Biochemist: The site on this target, a CS domain-containing protein from Pseudomonadota, mixes greasy side chains with charges and polar backbone. How does a binder cover such a surface while making up for the hydrogen bonds to water that it displaces?

The target sequence is: MDILINKPIKISIDTIEIDEHLPSLKLCISIDFERNGFELKTVSVAWFKCKVLDSFIKNLELSKLAVLKDMDGNFKLKIDTKKKKLYWSSLKEGINGNTFKSEGNEQIDLDDIDNILNAFKAYPKWW

The starting minibinder, 65 residues long, is: MTDEEKWQMLRELLEAFEEFMRLYEESAARAEDPDDYAPFKVEFTPAPEPAPPEFYVTLRANPKN

Structure prediction before any mutation:
């Protein structure tokens, strides 16, 4: 497991594949929302440009709006340090036209933001 | 799987998503601390033709916990 976030919700990120030429990462992102007896578990698999990961980390360090989006726009993680909010969204489209959308908006504190930043900075960059 | 079995599966899945959201919203409305129920939404949109779902999602609701 390459990145693990435990608060405000559990997000785990694993690298499935890399493309050295673009460069980009195929990430498997698991979200485990559990609160007050309600549970959602979902998995997103998508390609992310390495530049987007670099920008996400840089913006978190600078307390700027940080957005991690995949190349197709199916997954988004957004952290707004000024508003102390974490937003996430996932869209899955099946070949047969079935779709599943999920999204959430979480309150975070500065300790949560620092822990998230450290988890992403620990990613083993090869680019 | 027959077309009728596929339609029943999709109907049950849609109903489960709708019930999950109904229970969540109801529990949030009764909460002493509204921050305990962060804004959250799930939505399943079935295809116009009967087809098995192609993704894994776990949903559970036990609102008294």
């Amino acid at each position: 497991m390459d990145i693990l976030i435990n608060k405000p919700i559990k997000i785990s990120i694993d690298t499935i594949e890399i493309d050295e030429h673009l460069p980009s990462l195929k990430l498997c992102i698991s979200i485990d929302f559990e609160r007050n007896g309600f549970e959602l578990k979902t998995v997103s698999v998508a390609w992310f440009k390495c530049k987007v990961l670099d920008s996400f980390i840089k913006n978190l360090e600078l307390s700027k709006l940080a957005v991690l989006k995949d190349m197709d726009g199916n997954f988004k993680l957004k952290i707004d340090t000024k508003k102390k909010k974490l937003y996430w969204s996932s869209l899955k489209e099946g070949i047969n036209g079935n779709t599943f959308k999920s999204e959430g908006n979480e309150q975070i504190d500065l300790d949560d933001i620092d822990n998230i930043l450290n988890a992403f900075k620990a990613y083993p960059k090869w680019w | 799987m027959t077309d009728e079995e596929k339609w029943q599966m999709l109907r049950e899945l849609l109903e489960a998503f709708e019930e999950f959201m109904r229970l969540y919203e109801e529990s949030a409305a009764r909460a002493e601390d509204p921050d305990d129920y962060a804004p959250f939404k799930v939505e399943f949109t079935p295809a116009p033709e009967p087809a098995p779902p192609e993704f894994y999602v776990t949903l559970r609701a036990n609102p008294k916990n």

Structural biologist: We can compare variants with the running best, initially that starting design. All structures and binding effects here are computed, and none has been tested experimentally.

Biochemist: In the binder's second strand, do isoleucine in place of Thr58 and lysine in place of Arg60 tend to improve or spoil binding?

Structural biologist: They are predicted to do neither, so the starting design stays. Isoleucine lies against target Lys41 as threonine does, while lysine gives up arginine's salt bridge to target Glu39. Both positions keep their backbone hydrogen bonds, which may matter more here.

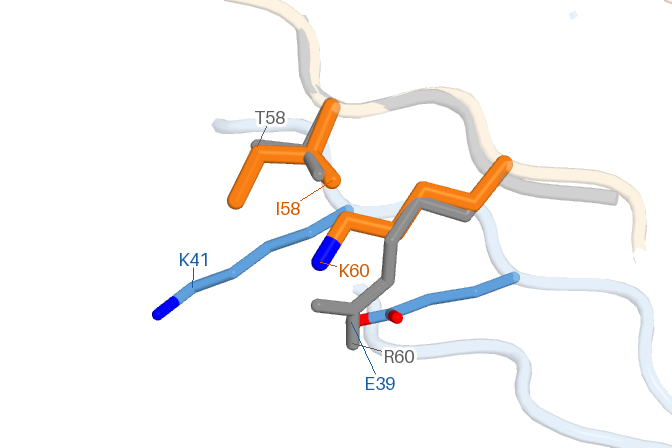
Isoleucine in place of Thr58 and lysine in place of Arg60, with old side chains gray, new ones orange, and target Glu39 and Lys41 blue. Throughout, dashed lines are the polar contacts of just the one model drawn; the text counts only contacts that most of the models share.

Biochemist: Does aspartate in place of Tyr56, in a binder loop, leave binding unchanged?

Structural biologist: Yes, predicted binding is about the same, and the mutation is set aside. Tyrosine only grazes the target. Aspartate meets target Val43 and makes a backbone hydrogen bond to target Lys92, without evident benefit.

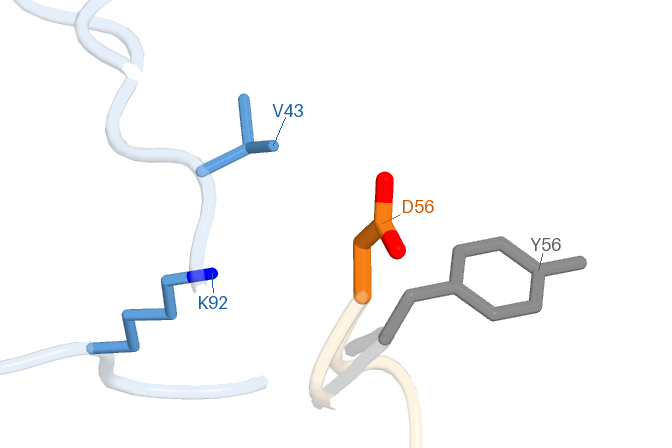
Aspartate in place of Tyr56, with target Val43 and Lys92.

Biochemist: Describe the change in predicted affinity with leucine in place of both Ser27 and Tyr37.

Structural biologist: It falls sharply, and neither is kept. In the running best, Ser27 on the first helix sits against target Phe38, and loop residue Tyr37 against target Asn36. The variant cannot be placed reliably. Leucine might crowd the small serine's space, but either mutation could be responsible.

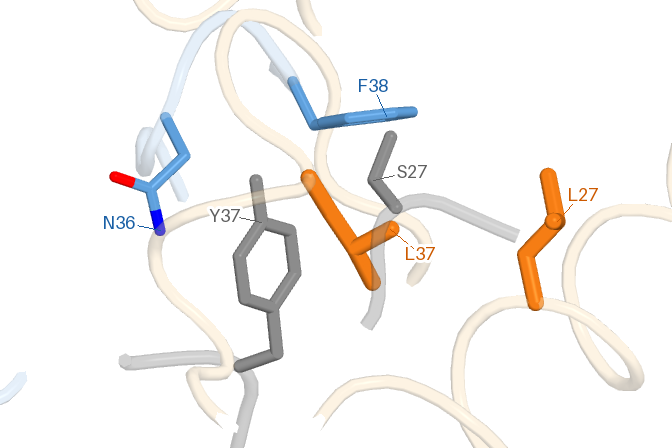
Leucine in place of Ser27 and Tyr37, overlaid on the earlier design's pose, with target Asn36 and Phe38.

Biochemist: Compared with the running best, does glutamine in place of Leu10 improve binding?

Structural biologist: Yes, predicted binding improves greatly, making this the running best. Both residues merely brush target Asn98 from the first helix, so contacts don't explain the gain. Perhaps a polar amide suits this peripheral position better than a hydrocarbon.

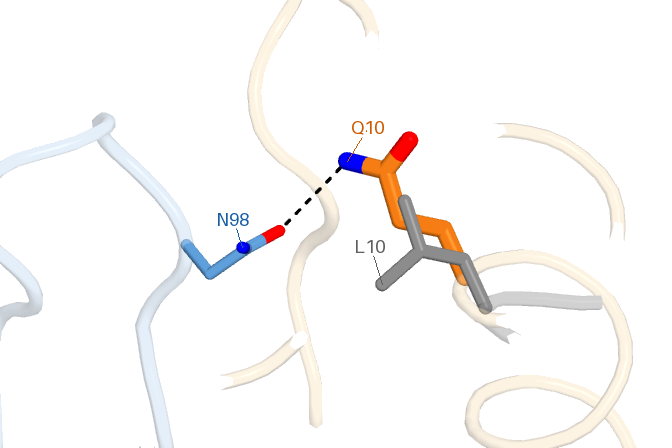
Glutamine in place of Leu10, with target Asn98.

Biochemist: With isoleucine in place of Leu23 and alanine in place of Val57, does the variant match, exceed or fall short of the running best?

Structural biologist: It falls far short in predicted binding and is dropped. Helix position 23 still touches target Phe38, and strand position 57 keeps target Phe100 while adding target Thr42. Elsewhere, binder Phe40 loses target Trp88 and binder Phe44 loses target Asn98, though other contacts form. A β-branched residue in the helix or a smaller one in the strand may unsettle the packing.

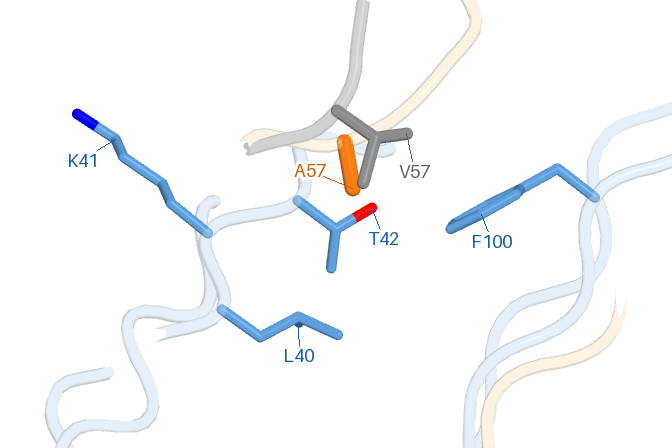
Alanine in place of Val57, with target Leu40, Lys41, Thr42 and Phe100.

Biochemist: Does leucine in place of Phe40, in the binder's first strand, help or harm binding?

Structural biologist: It is predicted to help, and is carried forward. Leucine keeps the ring's contacts with target Phe33 and Trp88 but not target Leu40. Binder Leu13 and Phe44 also replace Val42 and Phe55 against target Phe100. A smaller hydrophobic side chain may let the surfaces settle together more comfortably.

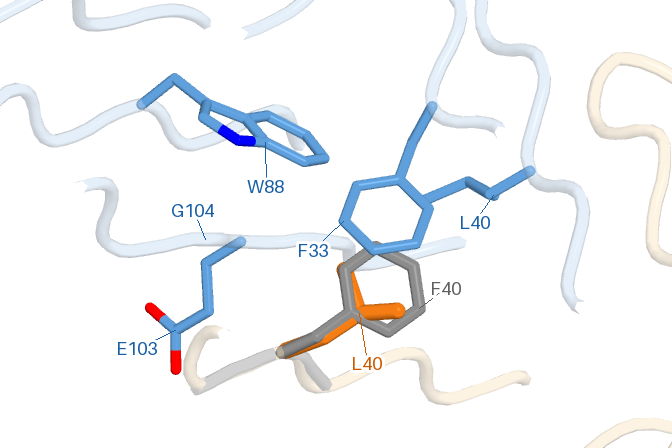
Leucine in place of Phe40, with target Phe33, Leu40 and Trp88.

Biochemist: Is binding unchanged with arginine in place of Phe20?

Structural biologist: No, modelled binding drops steeply, so phenylalanine stays. Its ring extends from the first helix onto target Phe38 and Glu39, whereas the arginine variant has no dependable bound arrangement. A positive charge apparently cannot substitute for aromatic packing, even near a glutamate.

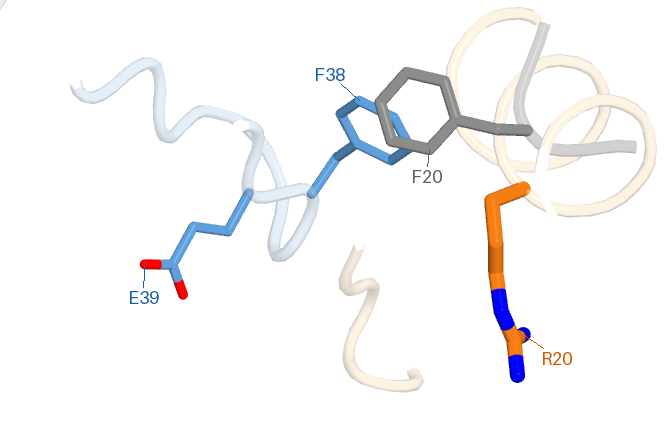
Arginine in place of Phe20, with target Phe38 and Glu39.

Biochemist: What happens to predicted affinity with tyrosine in place of Phe20?

Structural biologist: It holds steady, and the running best stands. Tyrosine preserves both contacts and adds a hydrogen bond to the backbone of target Glu39. The ring seems to be what counts, and the new bond may only repay the cost of stripping water from the hydroxyl.

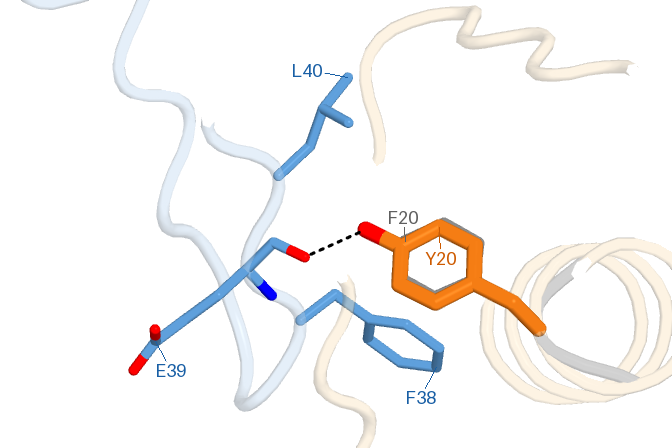
Tyrosine in place of Phe20, with target Phe38, Glu39 and Leu40.

Biochemist: Do glutamate in place of Phe20 and isoleucine in place of Tyr56 improve on the running best?

Structural biologist: No, predicted binding declines severely, and both are discarded. In the running best, Phe20 covers target Phe38 and Glu39, and Tyr56 now rests on target Lys92 and Phe100. The variant's placement is too uncertain to assign contacts. Trading a ring for an acid beside target Glu39 is plausibly costly, though isoleucine may contribute.

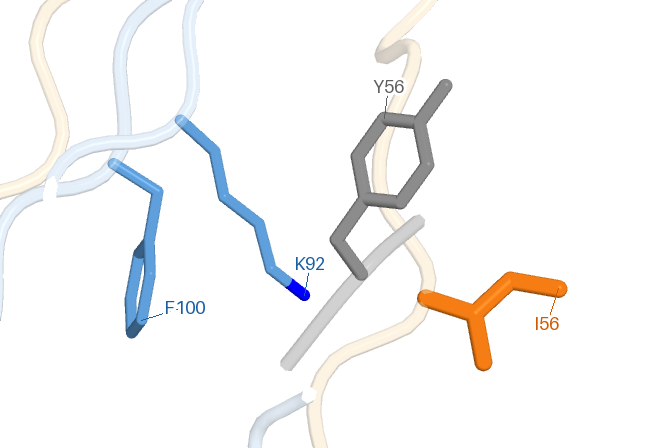
Isoleucine in place of Tyr56, with target Lys92 and Phe100.

Biochemist: Take proline in place of Ala38 with aspartate in place of Tyr56. Does that equal, exceed or trail the running best?

Structural biologist: It exceeds it in predicted binding, and both loop mutations are kept. Alanine hardly reaches the target, while proline fits against target Phe33, Arg35 and Glu106 and may stiffen its loop. Aspartate exchanges tyrosine's packing for a backbone hydrogen bond to target Lys92. Its neutral result alone points toward proline, although that comparison uses an earlier design.

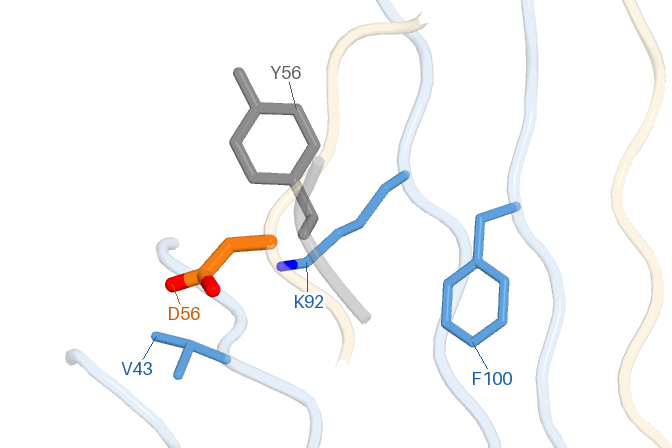
Aspartate in place of Tyr56, with target Val43, Lys92 and Phe100.

Biochemist: Do glycine in place of Pro39, isoleucine in place of Thr45 and lysine in place of Arg60 improve or spoil binding?

Structural biologist: Neither, by the prediction, so none is adopted. All three preserve their backbone hydrogen bonds. Glycine loses the loop proline's packing against target Asn105, and lysine touches target Glu39 without the salt bridge. Isoleucine, in the first strand, adds packing against target Thr99 and Lys101. Gains and losses may cancel.

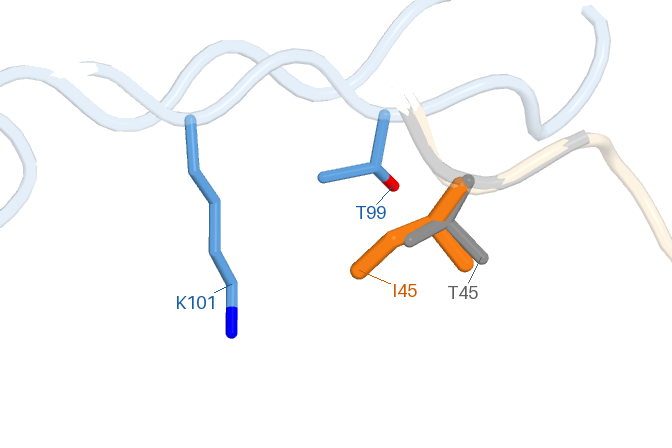
Isoleucine in place of Thr45, with target Thr99 and Lys101.

Biochemist: Does binding stay the same with valine in place of Phe17, arginine in place of binder Lys41 and isoleucine in place of Thr58?

Structural biologist: No, predicted binding goes up, and all three enter the running best. Valine largely gives up phenylalanine's contact with target Phe100, which binder Leu13 on the same helix now reaches. Arginine and isoleucine maintain the backbone bonds to target Glu103 and Lys41, respectively. The contacts offer no clear explanation, and no single mutation can take the credit.

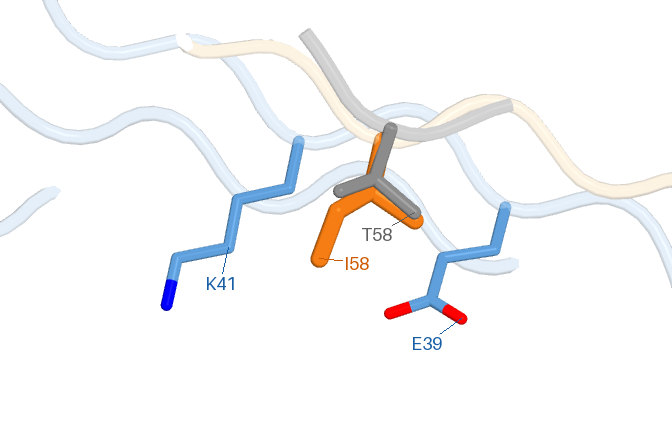
Isoleucine in place of Thr58, with target Glu39 and Lys41.

Biochemist: How does predicted affinity respond to leucine in place of Ala61?

Structural biologist: It stays level, so alanine remains. Either residue meets target Phe38 from the second strand. With leucine, binder Asn62 gains a hydrogen bond to target Glu39 while binder Pro63 leaves target Phe38, suggesting that the extra bulk only redistributes contacts.

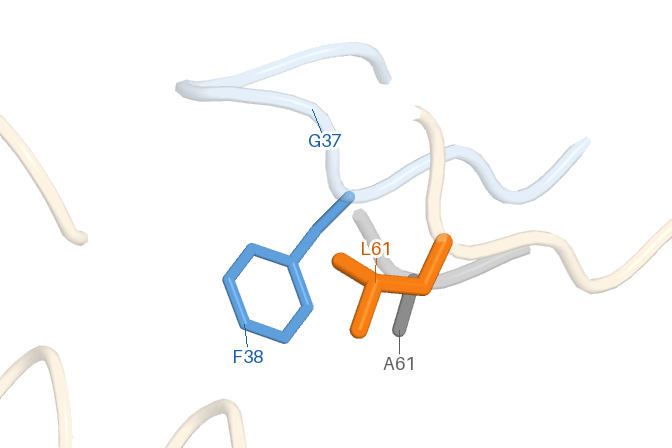
Leucine in place of Ala61, with target Gly37 and Phe38.

Biochemist: Against the running best, is binding improved by phenylalanine in place of Gln10?

Structural biologist: No, it is predicted to be much weaker, and glutamine stays. Both only skim target Asn98, but with phenylalanine, binder Leu13, Glu49 and Asp56 lose interactions with target Phe100, Asn96 and Val43, respectively. Together with the leucine comparison, this suggests that hydrophobic side chains here hurt indirectly.

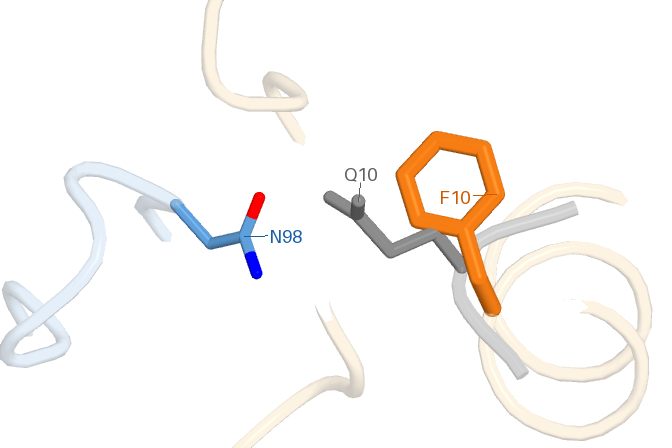
Phenylalanine in place of Gln10, with target Asn98.

Biochemist: With glutamate in place of Asp36 and arginine in place of Val57, does binding match, surpass or fall short of the running best?

Structural biologist: Modelled binding falls short, so neither is retained. Loop position 36 keeps its backbone hydrogen bond to target Asn36. Arginine holds target Phe100 but loses valine's contacts with target Thr42 and Lys92, and neighbouring binder Asp56 separates from target Val43. A long, charged side chain may fit poorly here, though the pair leaves that unproven.

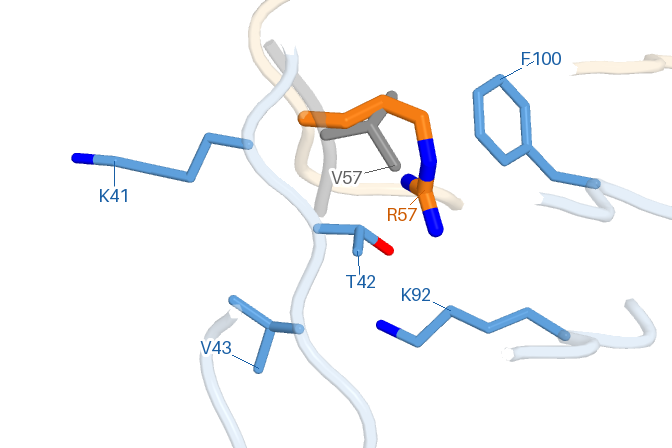
Arginine in place of Val57, with target Thr42, Val43, Lys92 and Phe100.

Biochemist: Does lysine in place of Ile58 tend to strengthen or weaken binding?

Structural biologist: It is expected to do neither, and isoleucine stays. Packing against target Lys41 disappears, but the backbone hydrogen bond to it survives. This position seems to work mainly through its backbone.

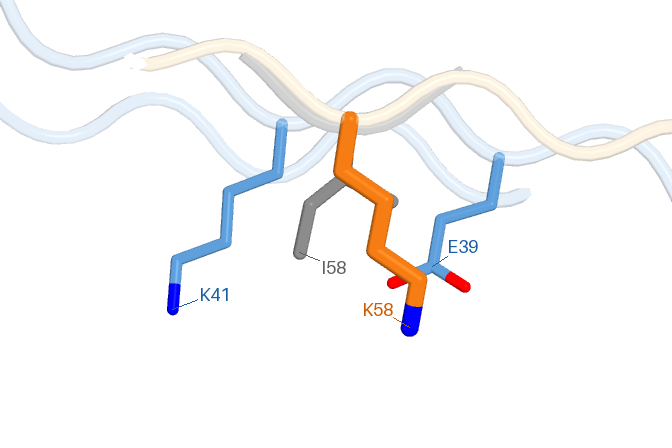
Lysine in place of Ile58, with target Glu39 and Lys41.

Biochemist: Do arginine in place of Phe44, threonine in place of Ala47 and glutamine in place of Phe55 leave binding unchanged?

Structural biologist: No, predicted binding goes down sharply, and the variant is rejected. The original residues, in the first strand and the following loop, converge on target Asn98, with Phe55 also reaching target Lys92, Gly94, Thr99 and Phe100. None of the replacements holds a consistent contact, and the binder shifts. Losing this nonpolar cluster probably loosens the interface, but the individual effects cannot be separated.

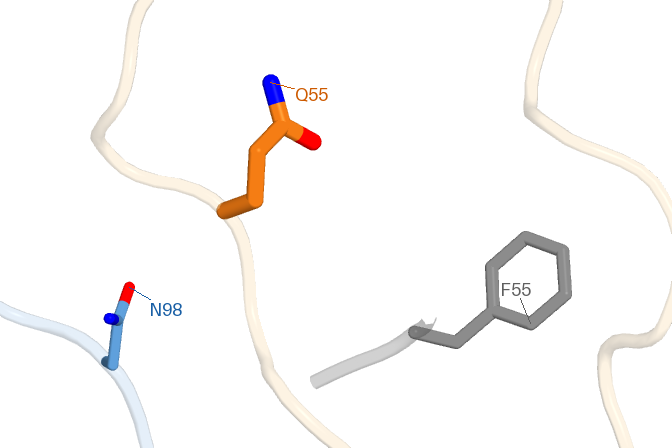
Glutamine in place of Phe55, with target Asn98 and the old binder overlaid on the new pose.

Biochemist: Which design comes out best overall?

Structural biologist: The one carrying Gln10, Val17, Pro38, Leu40, Arg41, Asp56 and Ile58. Its predicted binding is far better than the starting design's, and its interface is modelled with confidence.

Its sequence is: MTDEEKWQMQRELLEAVEEFMRLYEESAARAEDPDDYPPLRVEFTPAPEPAPPEFDVILRANPKN

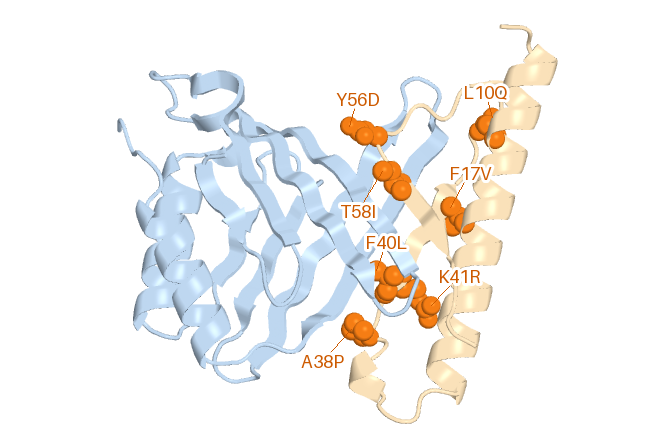
The final complex, with the target pale blue, the binder pale orange and side chains that differ from the start as orange spheres.

Biochemist: So what does this target want from a binder?

Structural biologist: The predictions favor two binder strands paired with the target's backbone. Binder positions 41, 43 and 45 bond to target Glu103, Lys101 and Thr99, while positions 58 and 60 bond to target Lys41 and Glu39. Several of these accept different side chains, and the salt bridge from binder Arg60 appears dispensable.

Around that framework, they favor fitted nonpolar packing: an aromatic ring at binder position 20 against target Phe38, leucine at 40 against target Phe33 and Trp88, and probably proline at 38. At position 10, on the fringe, polar glutamine is strongly preferred.

Evidence from combined mutations is less certain, but supports keeping binder Leu23, a small residue at 27, Tyr37, Val57 and the cluster of Phe44, Ala47 and Phe55. The predictions argue against a charge at 20, leucine or phenylalanine at 10, polar replacement of that whole cluster, and probably alanine or arginine at 57.